# Designing a minibinder against segregation and condensation protein B

The binder covered a largely hydrophobic helical surface of segregation and condensation protein B from Gammaproteobacteria, bordered by a short strand and a long loop.

Target sequence: MNNSELKLVLEALLMNSTDPLSLDQLEAIFEEWQKPQREQLRAALKELAEDYEDRAIELKLLASGYCIQTRVKYSPWISRLYAERPMKYSRALLETLAIIAYQQPVTRADIEDIRGVAVSSSILKTLVEREWVRIAGHRDIPGKPAVYVTTKTFLDYFNLTSINDLPALQPIKEFIAVAAEQPEEECVE

Starting binder, 67 residues: MEELVKQALEWMKKREPDMDLEFTEKEIRKLAKKLGPRDPAYVAAILMMAAAFLLDGFEVDDDDDDD

The predicted pose of the binder on its target:
């Protein structure tokens, strides 16, 4: 199978799929006698992505694999077509998810320390039920508390390939940095 | 606070440069006002996550009870 034929097969698969397809999944679809090498798959997918540069769709690599999706800039028109209502999430859930995403792995106590208030068990249950967060293990301290991390589903939902695609946190520089670098004041000294 | 809001808005523009962010900016600033003066890293993490939610079409509910 040449690259042009392979590219068209991959396009048909990705257009038909409701979920992202990994390189492993794409490779497994082919019969043994026609199975492409991974480099052939990558090259065909790169060409397909380049074909979409001037189109309303794009080929996107997510944590779970490749997908074809509409470009976000067209969302205003697409939303009106379907008359969709935005999902609403509480501020407490948003804050909890942000802490997990940026400070993972964290326990419930870690989240509460950072937030300054108790964390509702219903919020953690919701995050786990949505599969955005999972329990990665237990910390070896009294109580053996669960340790929370984000999942691939979280990454796919927010169009990320890895947790490192989240923006790096940057501190406020001038006033806070000066205060932190002050010599200690010793009232008795 | 204004610097942290600007960082979130710049990340959104970098990610979606053709998108109209007026509604999104309003929501980010509302959230920042409600957080108040806190640890800058904590505020930054929350604003960045809120930015990601808003780009994906989610809304943040103001009626949530803060513990």
């Amino acid at each position: 199978m040449n690259n042009s034929e392979l590219k068209l097969v991959l396009e048909a698969l990705l257009m038909n799929s409701t979920d992202p397809l990994s390189l492993d999944q794409l490779e497994a679809i082919f019969e043994e006698w026609q199975k492409p090498q991974r480099e052939q798959l990558r090259a065909a997918l790169k060409e397909l992505a380049e074909d979409y540069e001037d189109r309303a769709i794009e080929l996107k690599l997510l944590a779970s694999g490749y997908c074809i999706q509409t470009r976000v800039k067209y969302s205003p028109w697409i939303s009106r077509l379907y008359a969709e209502r935005p999902m609403k999430y509480s501020r407490a859930l948003l804050e909890t998810l942000a802490i997990i995403a940026y400070q993972q792995p964290v326990t419930r106590a870690d989240i509460e320390d950072i937030r300054g208030v108790a964390v509702s068990s219903s919020i953690l249950k919701t995050l786990v039920e949505r599969e955005w967060v999972r329990i990665a293990g237990h910390r070896d301290i009294p109580g053996k508390p669960a340790v929370y991390v984000t999942t691939k589903t979280f990454l796919d939902y927010f169009n990320l390939t890895s947790i490192n695609d989240l923006p790096a946190l940057q501190p406020i520089k001038e006033f806070i940095a000066v205060a932190a670098e002050q010599p200690e004041e010793e009232c008795v000294e | 606070m204004e610097e942290l809001v600007k960082q979130a808005l710049e990340w959104m523009k970098k990610r979606e440069p053709d998108m109209d962010l007026e509604f999104t900016e309003k929501e980010i600033r509302k959230l920042a006002k409600k957080l108040g003066p806190r640890d800058p890293a904590y505020v930054a993490a929350i604003l960045m996550m809120a930015a990601a939610f808003l780009l994906d079409g989610f809304e943040v509910d103001d009626d949530d009870d803060d513990d």

All structures and outcomes here were computed, and none was tested by experiment.

The binder's third helix laid Met49 and Phe53 against target Leu94, Leu97 and nearby aromatic residues, while its short strand paired with the target backbone around Tyr89. Each variant was made from the best design so far, and mutations were carried forward only where stated.

1. Binder methionine 48, in the third helix against target Tyr102 and Pro167, was mutated to tyrosine. This tended to improve predicted binding, and the mutation was kept. The ring retained Pro167 and exchanged Tyr102 for target Leu169, suggesting that a broad, flat side chain suited this nonpolar stretch of loop.

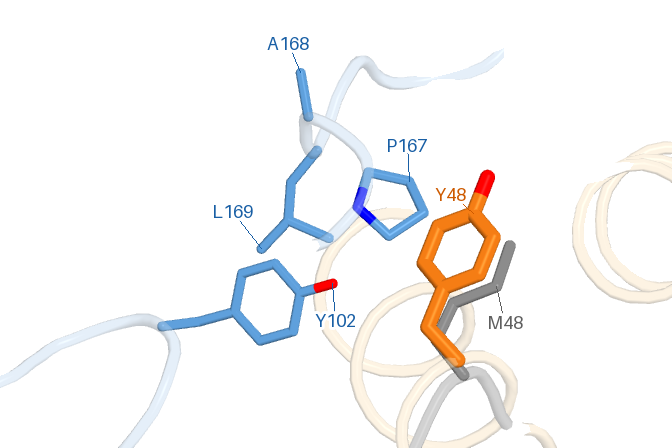
Binder methionine 48 (gray) to tyrosine (orange), with target Tyr102, Pro167, Ala168 and Leu169 in blue. The close-ups each come from a single predicted structure, whose polar contacts are dashed; the discussion ignores those that don't recur across predictions.

2. Tryptophan 11 to phenylalanine altered a first-helix residue that touched target Leu166 and Pro167 and hydrogen-bonded to the Asp165 backbone. The sequence containing it was predicted to bind more loosely. Phenylalanine reached the same residues without the hydrogen bond, and the binder shifted. The larger indole ring, with its donor nitrogen, probably helped hold the binder in place.

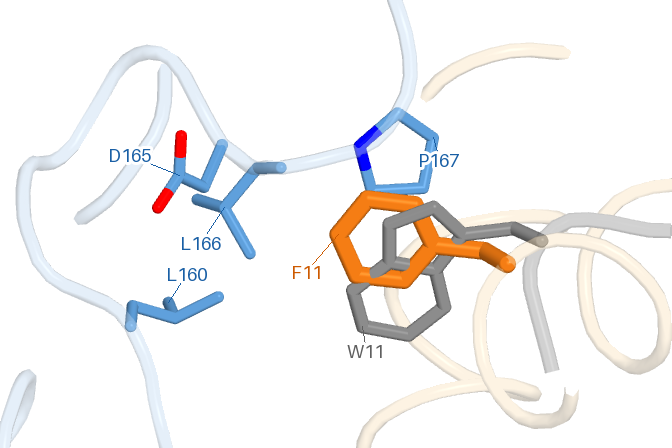
Binder tryptophan 11 to phenylalanine, beside target Asp165, Leu166 and Pro167.

3. Valine 43 to serine changed a third-helix residue with no persistent target contact. Against the best design so far, the variant was at a predicted disadvantage. Serine also made no lasting contact, but hydrogen bonds from binder Arg15 and Tyr42 to target Asn159 and Glu95, respectively, disappeared. Valine may have supported the interface indirectly through the binder's own packing.

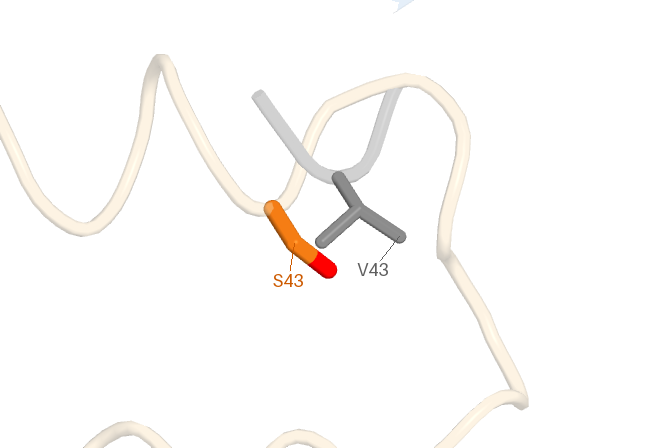
Binder valine 43 to serine, with no target residue near enough to draw.

4. Proline 40 to isoleucine was paired with tyrosine 42 to phenylalanine, early in the third helix. The proline had touched target Phe175, while the tyrosine lay against target Ile99 and Ile114 and hydrogen-bonded to Glu95. The double mutant was expected to bind less avidly. The binder shifted, with Ile40 only grazing target Pro171 and Phe42 keeping its hydrophobic partners but lacking the hydrogen bond. Losing either the hydroxyl or the proline's rigidity could have been responsible.

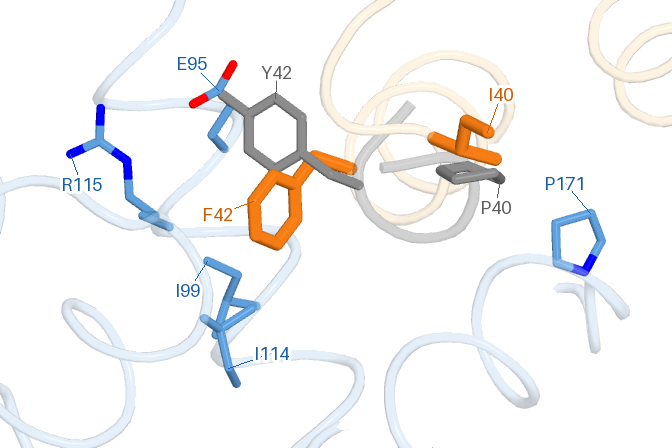
Binder proline 40 to isoleucine and tyrosine 42 to phenylalanine, with the old binder overlaid on the new pose near target Glu95, Ile99, Ile114 and Pro171.

5. Alanine 41 to glutamate came with aspartate 66 to isoleucine. The alanine, in the third helix, had brushed target Leu169, and the aspartate, in the tail, had no regular partner. The predicted effect on binding was neutral. Binder Glu41 skimmed target Leu169 and Pro171 while Ile66 stayed free, so both sites seemed peripheral.

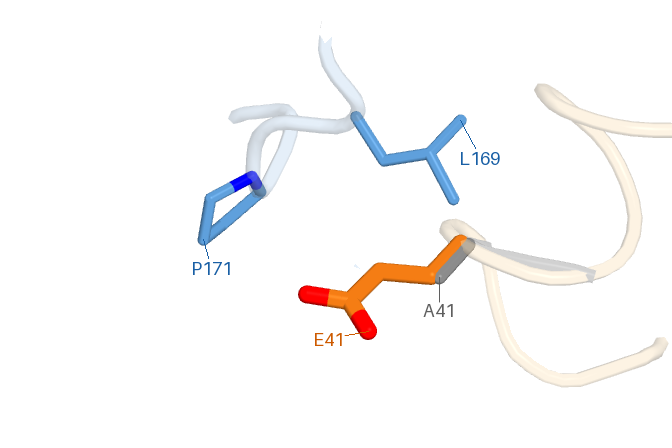
Binder alanine 41 to glutamate, near target Leu169 and Pro171.

6. Consider glutamine 7 to arginine, at a first-helix position lacking stable target contact. It tended to leave predicted binding alone. Arginine only just reached target Gln170 and formed no salt bridge with the target, so its charge apparently added little.

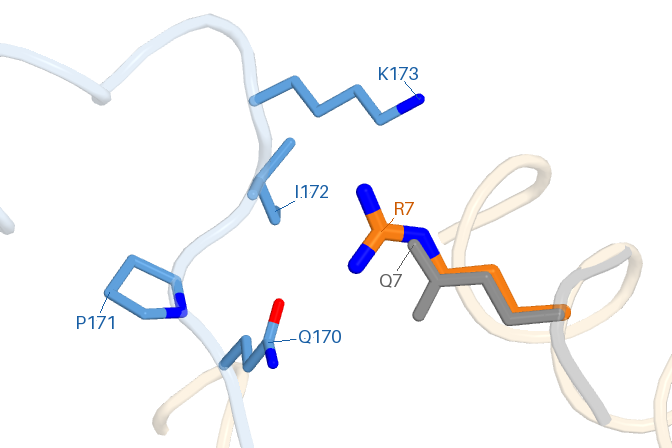
Binder glutamine 7 to arginine, near target Gln170, Pro171, Ile172 and Lys173.

7. Isoleucine 46 to valine shortened a third-helix side chain resting on target Glu95. This sequence was predicted to bind more tightly and became the best design so far. Valine touched both Leu94 and Glu95 of the target, and binder Leu35 and Tyr42 also settled against Glu95. Trimming the side chain may have let the helices fit more closely.

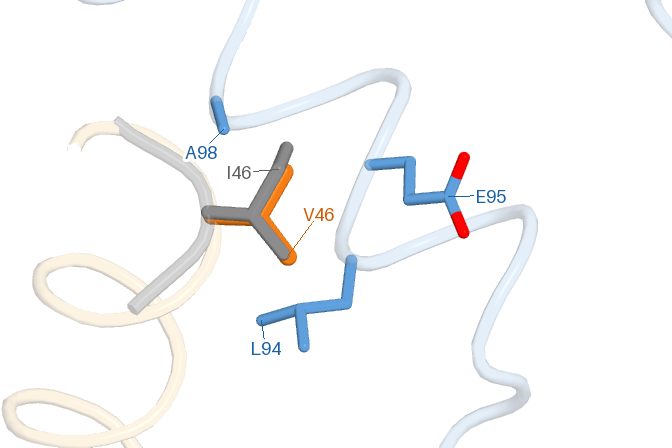
Binder isoleucine 46 to valine, facing target Leu94, Glu95 and Ala98.

8. Alanine 52 to leucine enlarged a third-helix residue that touched target Phe158. The predicted advantage went to the variant, which was carried forward. Leucine kept that contact and extended to target Leu160 and Leu166, probably filling hydrophobic space beyond the reach of a methyl group.

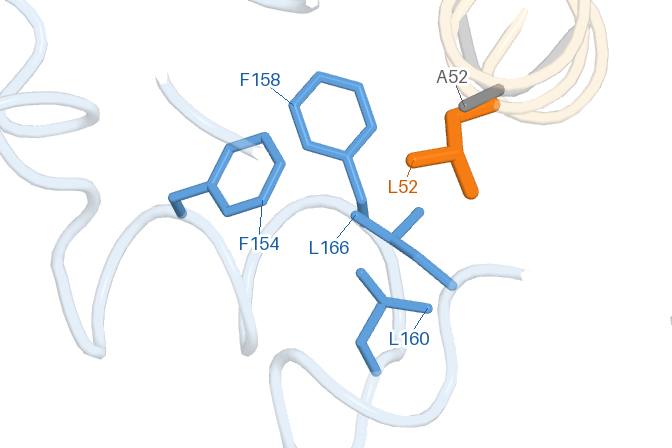
Binder alanine 52 to leucine, among target Phe154, Phe158, Leu160 and Leu166.

9. Arginine 15 to asparagine replaced a first-helix residue hydrogen-bonded to the backbone of target Asn159. The mutant was expected to bind less avidly than the best design so far. Asparagine made no lasting target contact. Although also a hydrogen-bond donor, it was presumably too short to span the gap.

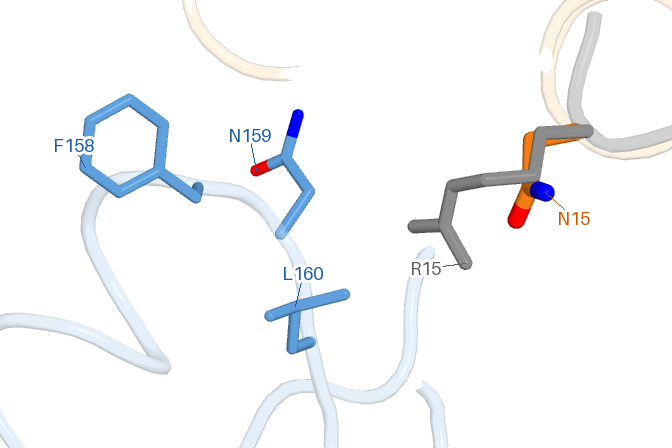
Binder arginine 15 to asparagine, near target Phe158, Asn159 and Leu160.

10. Binder leucine 52, nestled against target Phe158, Leu160 and Leu166, was mutated to tryptophan. The computed effect on binding was negative. Tryptophan lay along target Tyr157, Phe158 and Asn159 and hydrogen-bonded to the Tyr157 backbone, but left both leucines. Binder Met49 and Ala50 also lost target Leu94. The ring was probably too bulky for the space that leucine had filled.

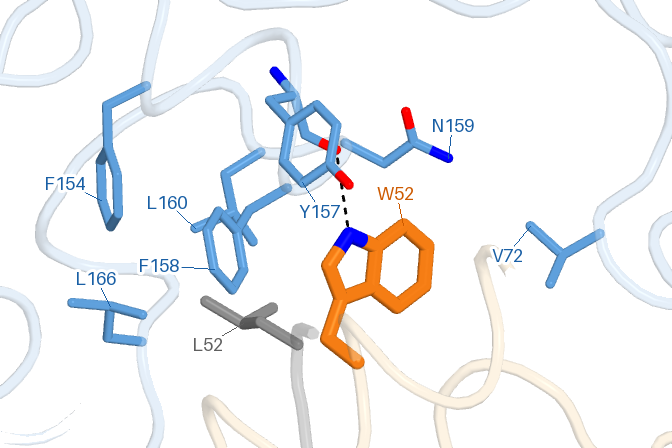
Binder leucine 52 to tryptophan, with target Tyr157, Phe158, Asn159, Leu160 and Leu166.

11. Consider glutamate 59 to lysine together with aspartate 64 to glutamate. Glu59, in the binder's strand, had touched target Pro86 and Lys88 and paired with the backbone of Met87 and Tyr89, while Asp64, in the tail, had no consistent partner. The pair tended to leave predicted binding unchanged. Lysine lost the Lys88 contact but preserved the pairing, and binder Glu64 grazed target Ser90. The strand's reliance on backbone hydrogen bonds may explain why it tolerated charge reversal.

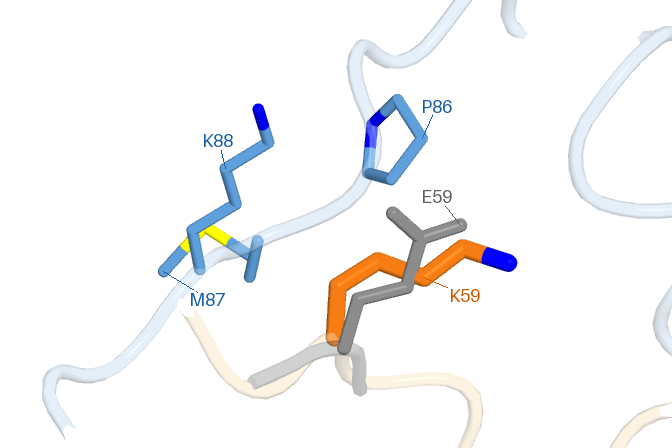
Binder glutamate 59 to lysine, alongside target Pro86, Met87 and Lys88.

12. Aspartate 18 to glutamate lengthened a binder loop residue in faint contact with target Lys73. The resulting sequence was modelled as binding about as tightly as before. The contact remained marginal, as might be expected of a conservative change at the rim. Binder Met49 and Ala50 lost target Leu94 here too, without evident cost.

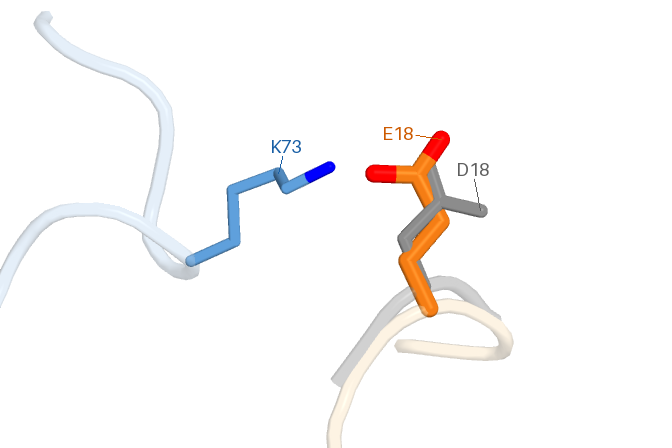
Binder aspartate 18 to glutamate, near target Lys73.

13. Leucine 55 to isoleucine reshaped a third-helix residue that brushed target Val72. The predicted comparison with the best design so far was a tie. Isoleucine touched Val72 just as lightly, suggesting that branching mattered little there.

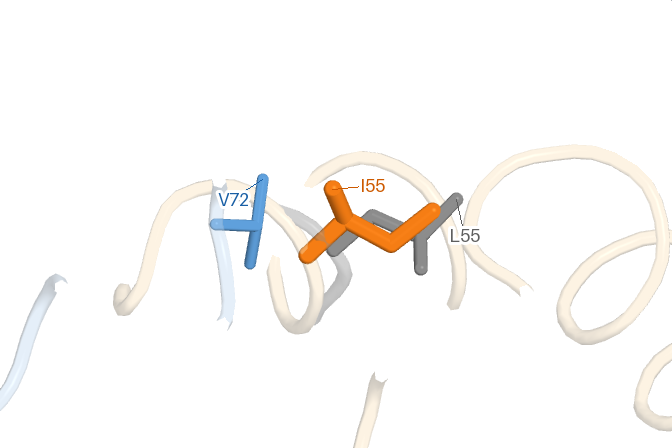
Binder leucine 55 to isoleucine, near target Val72.

14. Leucine 52 to alanine was combined with phenylalanine 58 to leucine. The leucine had contacted target Phe158, Leu160 and Leu166, and the phenylalanine, in the loop after the third helix, had contacted target Met87, Tyr89, Tyr157 and Phe158. The mutant was expected to bind much as the best design so far did. Binder Ala52 retained only Phe158, while Leu58 kept the aromatic partners and lost Met87. Since leucine had earlier outperformed alanine at position 52, a gain at position 58 may have offset the reversion.

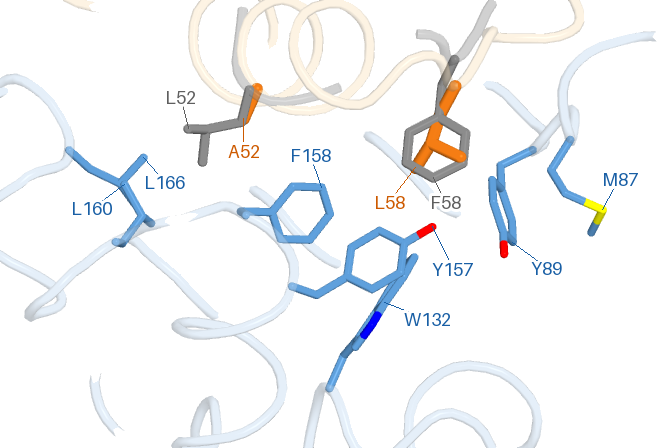
Binder leucine 52 to alanine and phenylalanine 58 to leucine, with target Tyr89, Tyr157, Phe158, Leu160 and Leu166.

15. Phenylalanine 58 to leucine was paired with aspartate 66 to alanine. The phenylalanine had rested on target Met87, Tyr89, Tyr157 and Phe158, and the tail aspartate had no stable contact. The predicted effect on binding was positive, and both mutations were kept. Leucine exchanged Met87 for target Trp132, binder Glu59 gained a salt bridge to target Lys88, and the new alanine remained free. A better fit of leucine among the aromatic rings seemed the likelier cause, although neither mutation was tested alone.

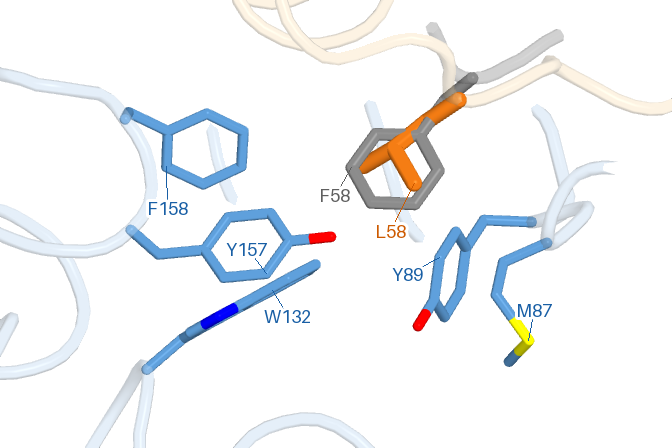
Binder phenylalanine 58 to leucine, among target Met87, Tyr89, Trp132, Tyr157 and Phe158.

Variant 15 was the best design overall, with far better predicted binding than the start and a confidently modelled interface. It carried isoleucine 46 to valine, methionine 48 to tyrosine, alanine 52 to leucine, phenylalanine 58 to leucine and aspartate 66 to alanine.

Final binder: MEELVKQALEWMKKREPDMDLEFTEKEIRKLAKKLGPRDPAYVAAVLYMAALFLLDGLEVDDDDDAD

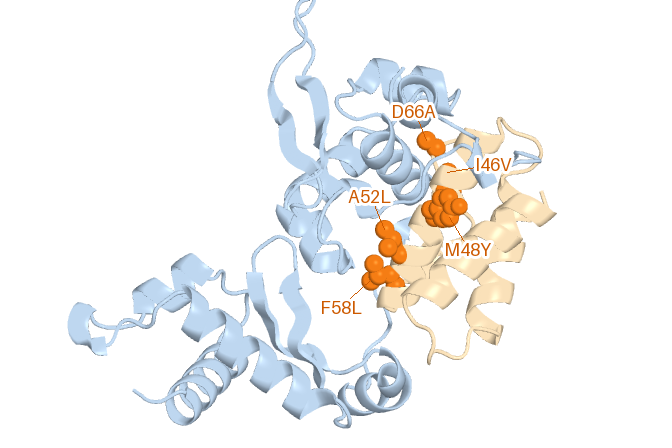
The final complex, with the target pale blue, the binder pale orange and side chains that differ from the start as orange spheres.

For this target, the predictions favored a hydrophobic helix face with closely fitted side chains. Binder Met49 and Phe53, never varied, formed its center. Around them, the preferred residues were a compact valine at 46 against target Leu94 and Glu95, a tyrosine at 48 over target Pro167 and Leu169, a leucine at 52 beside target Phe158 and Leu160, and probably a leucine at 58 in the target's aromatic cluster. At the edges, the best models kept binder Trp11, the long donor Arg15, Pro40 together with Tyr42, and backbone pairing through positions 59 and 61. The predictions disfavored tryptophan's bulk at 52, the shorter side chains tried at 11 and 15, and a small polar residue in place of binder Val43.